The target is a eukaryotic glutaredoxin domain-containing protein.

Target sequence: MALAKAKDLVANDPVCVFSKSYCPYCKQVKQLLQSLGVKFKAVELDQESDGGELQAALAEWTGQRTVPNVFIGGQHIGGCDSTVAKHKEGQLVPLLQQAKAL

Starting minibinder: SVTIRQLIDAIEASLVDMREDLKDEPEDKKDLMRKAIRKYEKYFRLLKKVSKKNGGDEDDEGLNPEQRKIVRRAKKFYKKDKPKLYEKMERQ

In silico complex, binder last:
Amino acid sequence: MALAKAKDLVANDPVCVFSKSYCPYCKQVKQLLQSLGVKFKAVELDQESDGGELQAALAEWTGQRTVPNVFIGGQHIGGCDSTVAKHKEGQLVPLLQQAKAL
Amino acid sequence: SVTIRQLIDAIEASLVDMREDLKDEPEDKKDLMRKAIRKYEKYFRLLKKVSKKNGGDEDDEGLNPEQRKIVRRAKKFYKKDKPKLYEKMERQ
């Protein structure tokens, strides 16, 4: 149930950020995407009744339990550091364009 | 409206979750997470004091002005971070 839901969210949204509202690194990723004008889906795991099950499913599926947990065009990007690094290297905008998020 | 008991329970649940997440953070990223945890811990302690002095009162009735300020600030803090959960508590 939770794994299938996580895969559906990732497949149906060009940019999907699994997030927690208190998390400063989640805020950094959201701010970066907003500054680029990107439409993204933020799933606030700490505000969802099944958030814990989703987080566990993401960990099993991707090897990453931490938030932010970022997907672009169905591709697992990683966390805050990975997303920021791709942007600094000029790789983030092309990925967003390929996913039709820009 | 949101009761003091509801808010205490919500903050406690948040702290449990935050502390579990902290375990998985790399050491160089833990300091910002600890700061967020300390803010929640501060309000938890303050609200527990207000509740204890009022015999476990479930609402704002009977609070002195200082206690009302504490409860108001805690509500504002939690609502800013977790507006969806706050709205759900208000409906109960």

All structures and outcomes here were computed rather than measured, with each edit judged by comparing predicted interfaces.

The first step, D17E+M33L, ranked lower than the starting design. Binder D17, on helix 1, had formed a salt bridge with target K20, and the longer glutamate kept it while also reaching target D46. On helix 2, L33 lay against target Y22 as the methionine had. Elsewhere, binder D21 lost a hydrogen bond to target Q55, and binder D81 gained a salt bridge to target K27. Bringing a carboxylate up to the acidic D46 may have been the cost, but the two edits were not separated, and neither was kept.

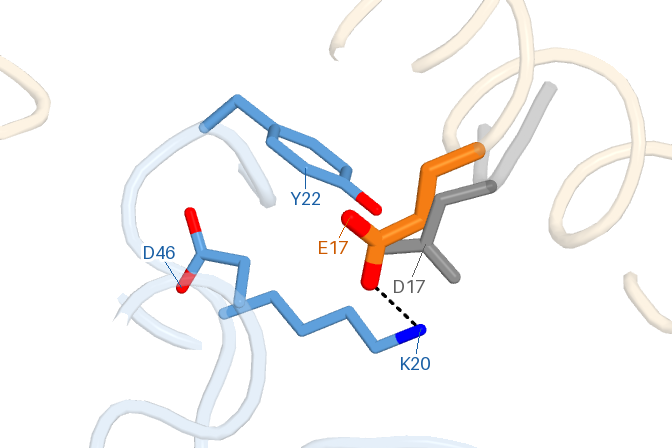
D17E beside target K20, Y22 and D46, with the old side chain in gray, the new one in orange and target residues in blue. In every panel, a dashed line is a polar contact in that particular model; a bond that most other predictions lack is treated as absent in the text.

With D17Y+K29F, computed binding went down sharply. The variant could not be placed reliably on the target, so there were no new contacts to interpret. The edits removed the charges behind two salt bridges, from binder D17 to target K20 and from the binder's loop residue K29 to target D81. Either those losses or the bulk of the rings could have been responsible.

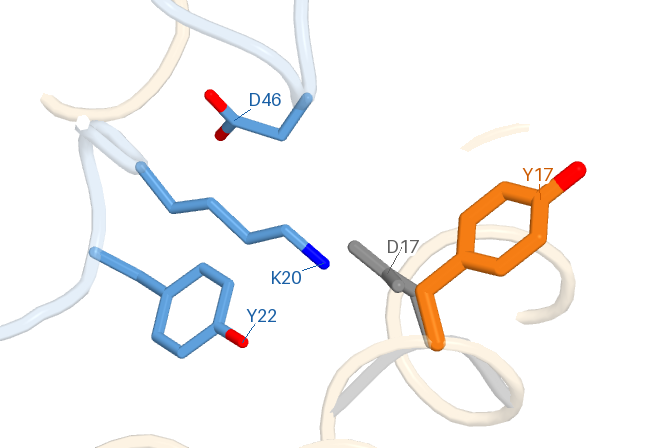
D17Y laid onto the earlier design's pose, near target K20, Y22 and D46.

L32E came out far behind in the prediction. Binder L32, on helix 2, had rested against the rings of target P24 and Y25, and with glutamate there no dependable complex emerged. Those rings offer a carboxylate little in return for the water it must shed, which probably made this a poor place for an acid.

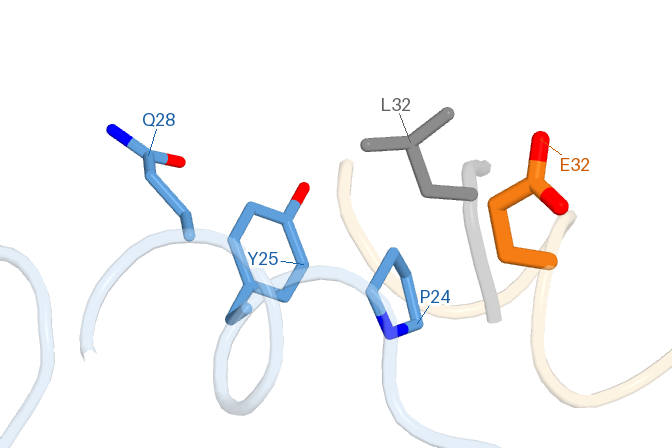
L32E with target P24, Y25 and Q28.

E25Y+K82Q ranked higher than the starting design and became the incumbent. Binder E25, in the loop after helix 1, had only grazed target Y25, T66 and V67. The new tyrosine settled against target Y25 and T66 and made a hydrogen bond to the backbone of V67, using both its broad nonpolar face and its capacity for polar bonding. In the loop after helix 3, binder K82 had paired with target D46 and leaned on Q47. Glutamine instead lay against target S21 and Y22, with a hydrogen bond to S21.

The surroundings adjusted too. Binder D17 gained a hydrogen bond to target Y22, and binder D24 packed against target R65, while hydrogen bonds from binder D21 to target Q55 and from binder D81 to target S21 disappeared. Both edits made plausible new contacts, so this step alone could not divide the credit.

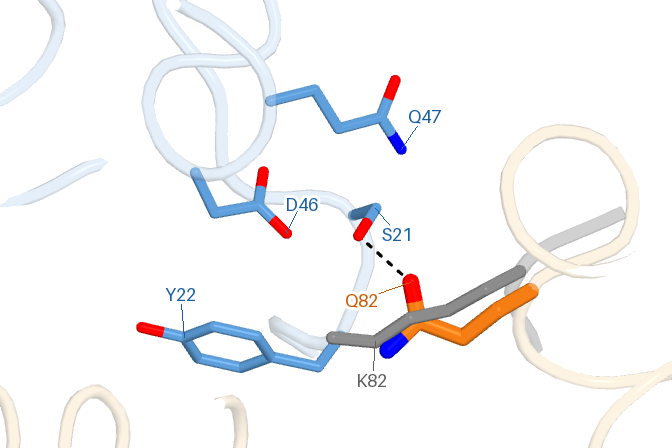
K82Q, with the old binder laid onto the new pose, among target S21, Y22, D46 and Q47.

D17R+Y40S ranked about level with the incumbent and was not carried forward. Arginine gave up the aspartate's salt bridge to target K20 and its hydrogen bond to Y22, but stayed against that ring and paired with target D46. With both a basic and an acidic target residue in reach, position 17 apparently could find a partner for either charge. Binder Y40 had only brushed target Y22, and serine made no lasting contact. Binder M33 meanwhile shifted from target Y22 and C23 to target Y25.

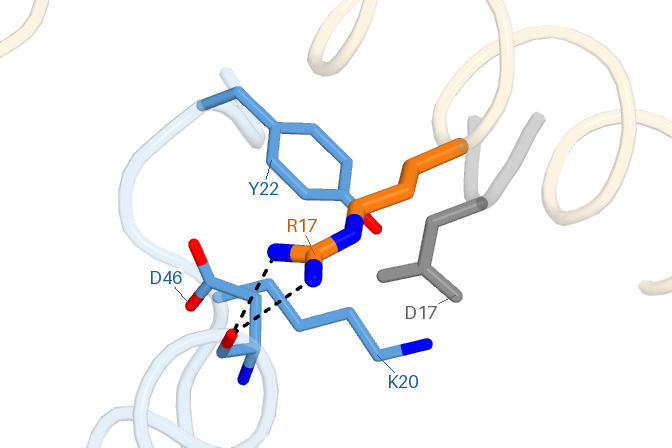
D17R with target K20, Y22 and D46.

D31E left computed binding essentially unchanged, and the incumbent stood. Binder D31, on helix 2, had made only glancing contact with target Y25, and the glutamate did not engage the target steadily. Lengthening an acid at the edge of the interface seemed to matter little.

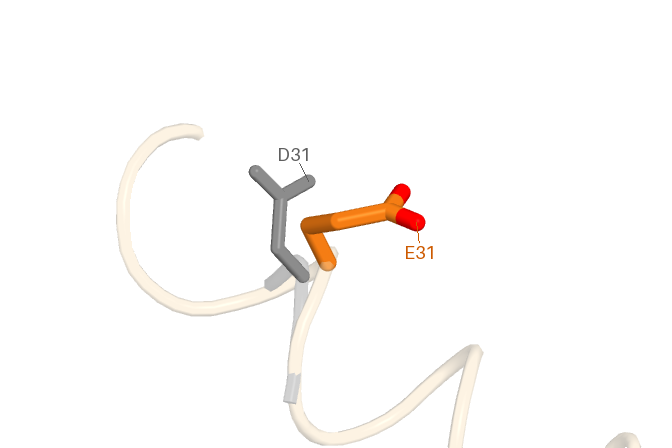
D31E on the binder, with no target residue close enough to be drawn.

The next step, G56S+Q82M, ranked far lower. Binder G56 sat in a loop with no stable contact to the target, whereas Q82 had supplied the hydrogen bond to target S21 and packing against S21 and Y22. The prediction gave the variant no trustworthy binding mode. Position 82 was the likelier culprit, although replacing a loop glycine can also strain a backbone.

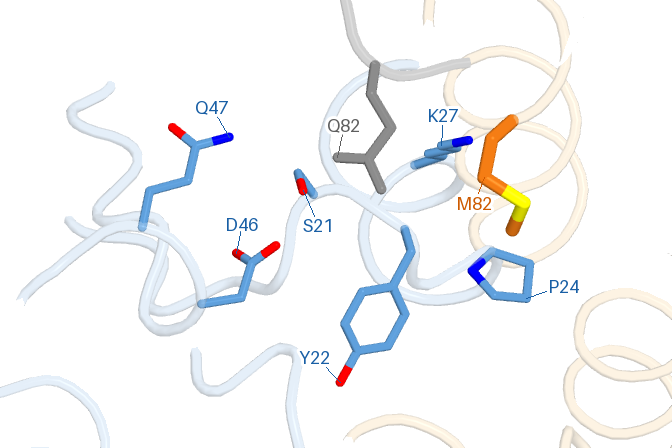
Q82M from G56S+Q82M, laid onto the earlier design's pose, near target S21, Y22, K27 and D46.

Q82M alone also came out far behind the incumbent in the prediction, again without a well-defined complex. The drop therefore did not require G56S. Methionine is close to glutamine in size but lacks its amide, which suggested that the site beside target S21 needed a polar group. The original lysine, also polar at its tip, had supported a defined interface by pairing with target D46.

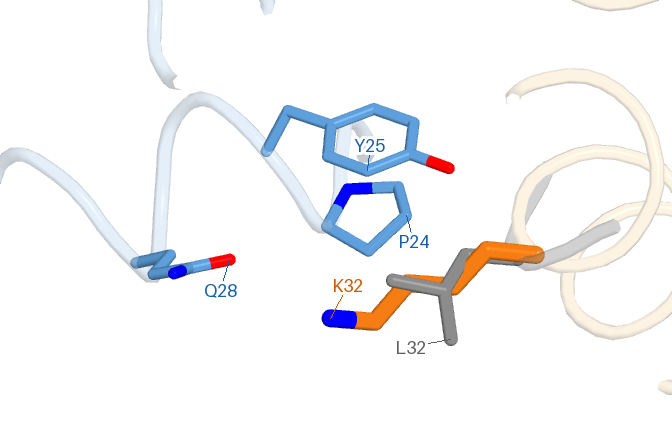
L32K with target P24, Y25 and Q28.

That single-edit comparison at position 82 is taken up again below, in its place after L32K. L32K itself ranked about the same as the incumbent and was not kept. Lysine lay against target P24 and Y25 just as leucine had. Its long run of methylenes could presumably cover the rings while the amine stayed in solvent, something the shorter, negatively charged glutamate was less able to do.

In the Q82M step that followed, where computed binding went down steeply, the edit removed the group that had hydrogen bonded to target S21. Whether methionine could preserve the packing against target Y22 could not be read from so uncertain a complex, and glutamine stayed.

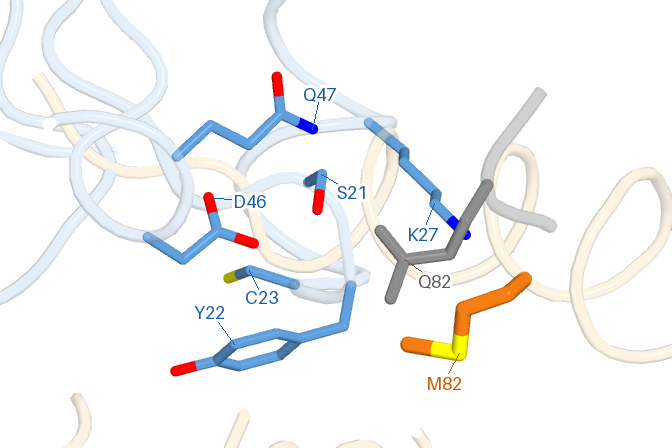
Q82M laid onto the earlier design's pose, near target S21, Y22, D46 and Q47.

K84Q came out even in the prediction and was not adopted. In the starting design, binder K84 on helix 4 had contacted target Q47 and formed a salt bridge with E48, but in the incumbent it no longer held on to the target. Glutamine only skimmed Q47, so little was lost or gained.

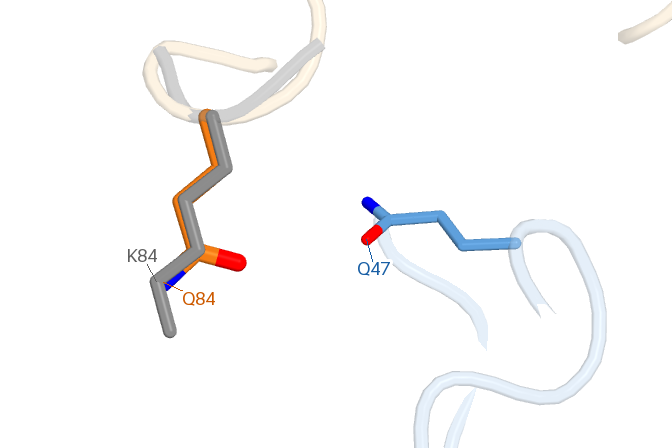
K84Q beside target Q47.

With K29V, computed binding went down. The backbone hydrogen bond between binder position 29 and target Y25 survived, but valine could not make the salt bridge to target D81. That was the only contact lost, which pointed to the charge pair as a useful part of the interface.

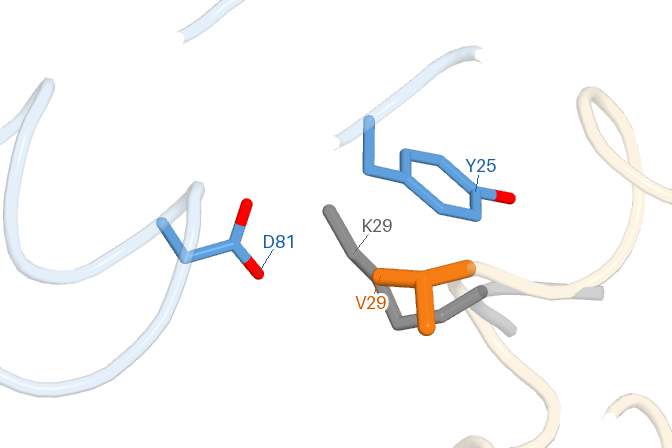
K29V with target Y25 and D81.

K29R ranked level with the incumbent. Arginine preserved both the backbone hydrogen bond to target Y25 and the salt bridge to target D81. Taken with the valine result, this suggested that the position called for a long, positively charged side chain, with little preference between the two. Lysine was retained.

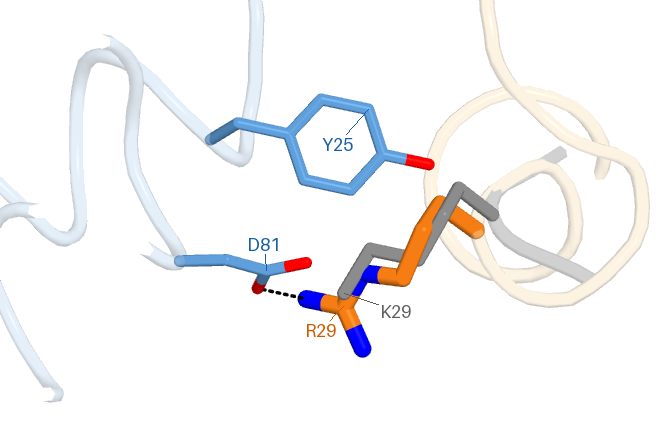
K29R with target Y25 and D81.

Y25V, in the binder's loop after helix 1, ranked lower. Valine still touched target Y25, but it lost the packing on T66 and the hydrogen bond to the V67 backbone. Binder D17 also lost its salt bridge to target K20 and its hydrogen bond to Y22. A short, branched, nonpolar side chain seemed unable to span the stretch of target that tyrosine had covered.

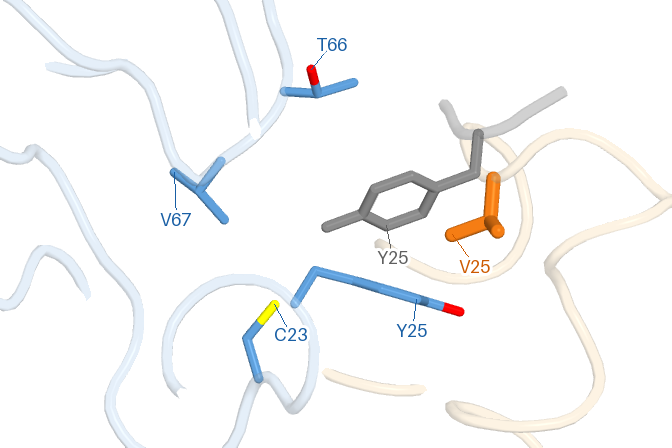
Binder Y25V with target C23, Y25, T66 and V67.

Q82L sent computed binding far down, and the binder had no reliable placement on the target. Like methionine, leucine could not replace the glutamine's hydrogen bond to target S21. Two differently shaped hydrophobic residues had now fared alike, strengthening the inference that polarity mattered here.

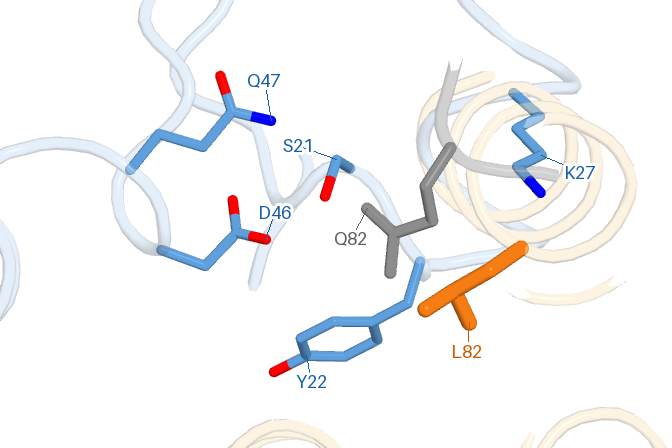
Q82L laid onto the earlier design's pose, near target S21, Y22, K27, D46 and Q47.

Y78L came out ahead in the prediction and joined the incumbent. Neither tyrosine nor leucine at this helix 3 position made a persistent contact with the target. Elsewhere, binder M33 gained packing on target Y25, while binder D17 lost its salt bridge to target K20 and its hydrogen bond to Y22. These contacts did not clearly explain the gain, which may have come from a change in the binder's own packing.

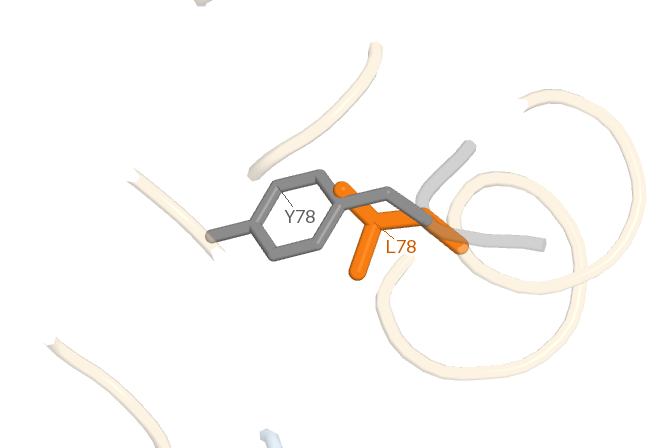
Y78L on the binder, with no target residue near enough to be drawn.

D17M ranked higher than that new incumbent and was kept. By then binder D17 merely rested on target Y22, so there was no salt bridge left to sacrifice. Methionine kept the Y22 contact and extended to target D46, and binder A36 came into contact with target P24. A flexible, neutral side chain probably suited the space between an aromatic ring and an acid better than an unpaired carboxylate did.

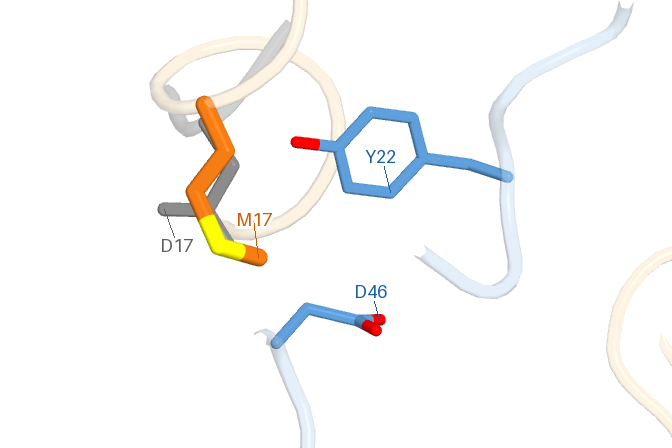
D17M with target Y22 and D46.

The best design overall was D17M+E25Y+Y78L+K82Q, which ranked far higher than the starting design and had a confidently predicted interface.

Final sequence: SVTIRQLIDAIEASLVMMREDLKDYPEDKKDLMRKAIRKYEKYFRLLKKVSKKNGGDEDDEGLNPEQRKIVRRAKKFLKKDQPKLYEKMERQ

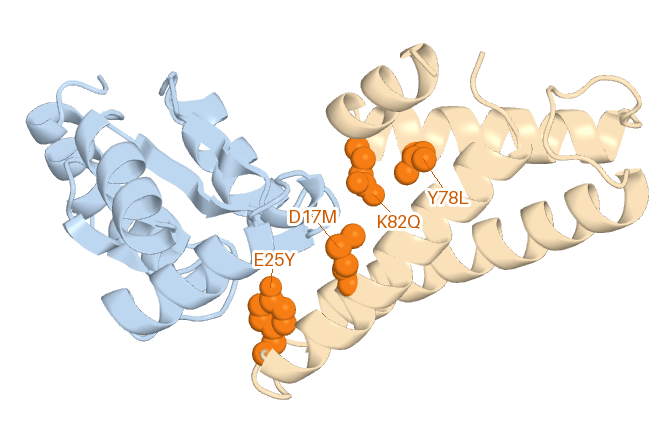
The whole final complex, with the target in pale blue, the binder in pale orange and the side chains that differ from the start as orange spheres.

The predictions favored a binder that covered target Y22, C23, P24 and Y25 with nonpolar surface, supplied here by binder M17, M18, L32, M33 and A36. Position 32 accepted leucine or the long stem of lysine, and position 17 did better with methionine once its aspartate had lost its partner. Tyrosine at binder position 25 extended the coverage to target T66 and the backbone of V67. Around that center lay salt bridges from binder D21, D24, K29 and D81 to target K20, R65, D81 and K27, respectively. Of these, only position 29 was edited, and lysine and arginine served equally well there. At binder position 82 the predictions favored a polar residue such as glutamine beside target S21 and Y22, although its hydrogen bond was no longer evident in the final complex. The things to avoid, by the same predictions, were an acid at binder position 32, methionine or leucine at 82, a small nonpolar residue at 25 and loss of the positive charge at 29.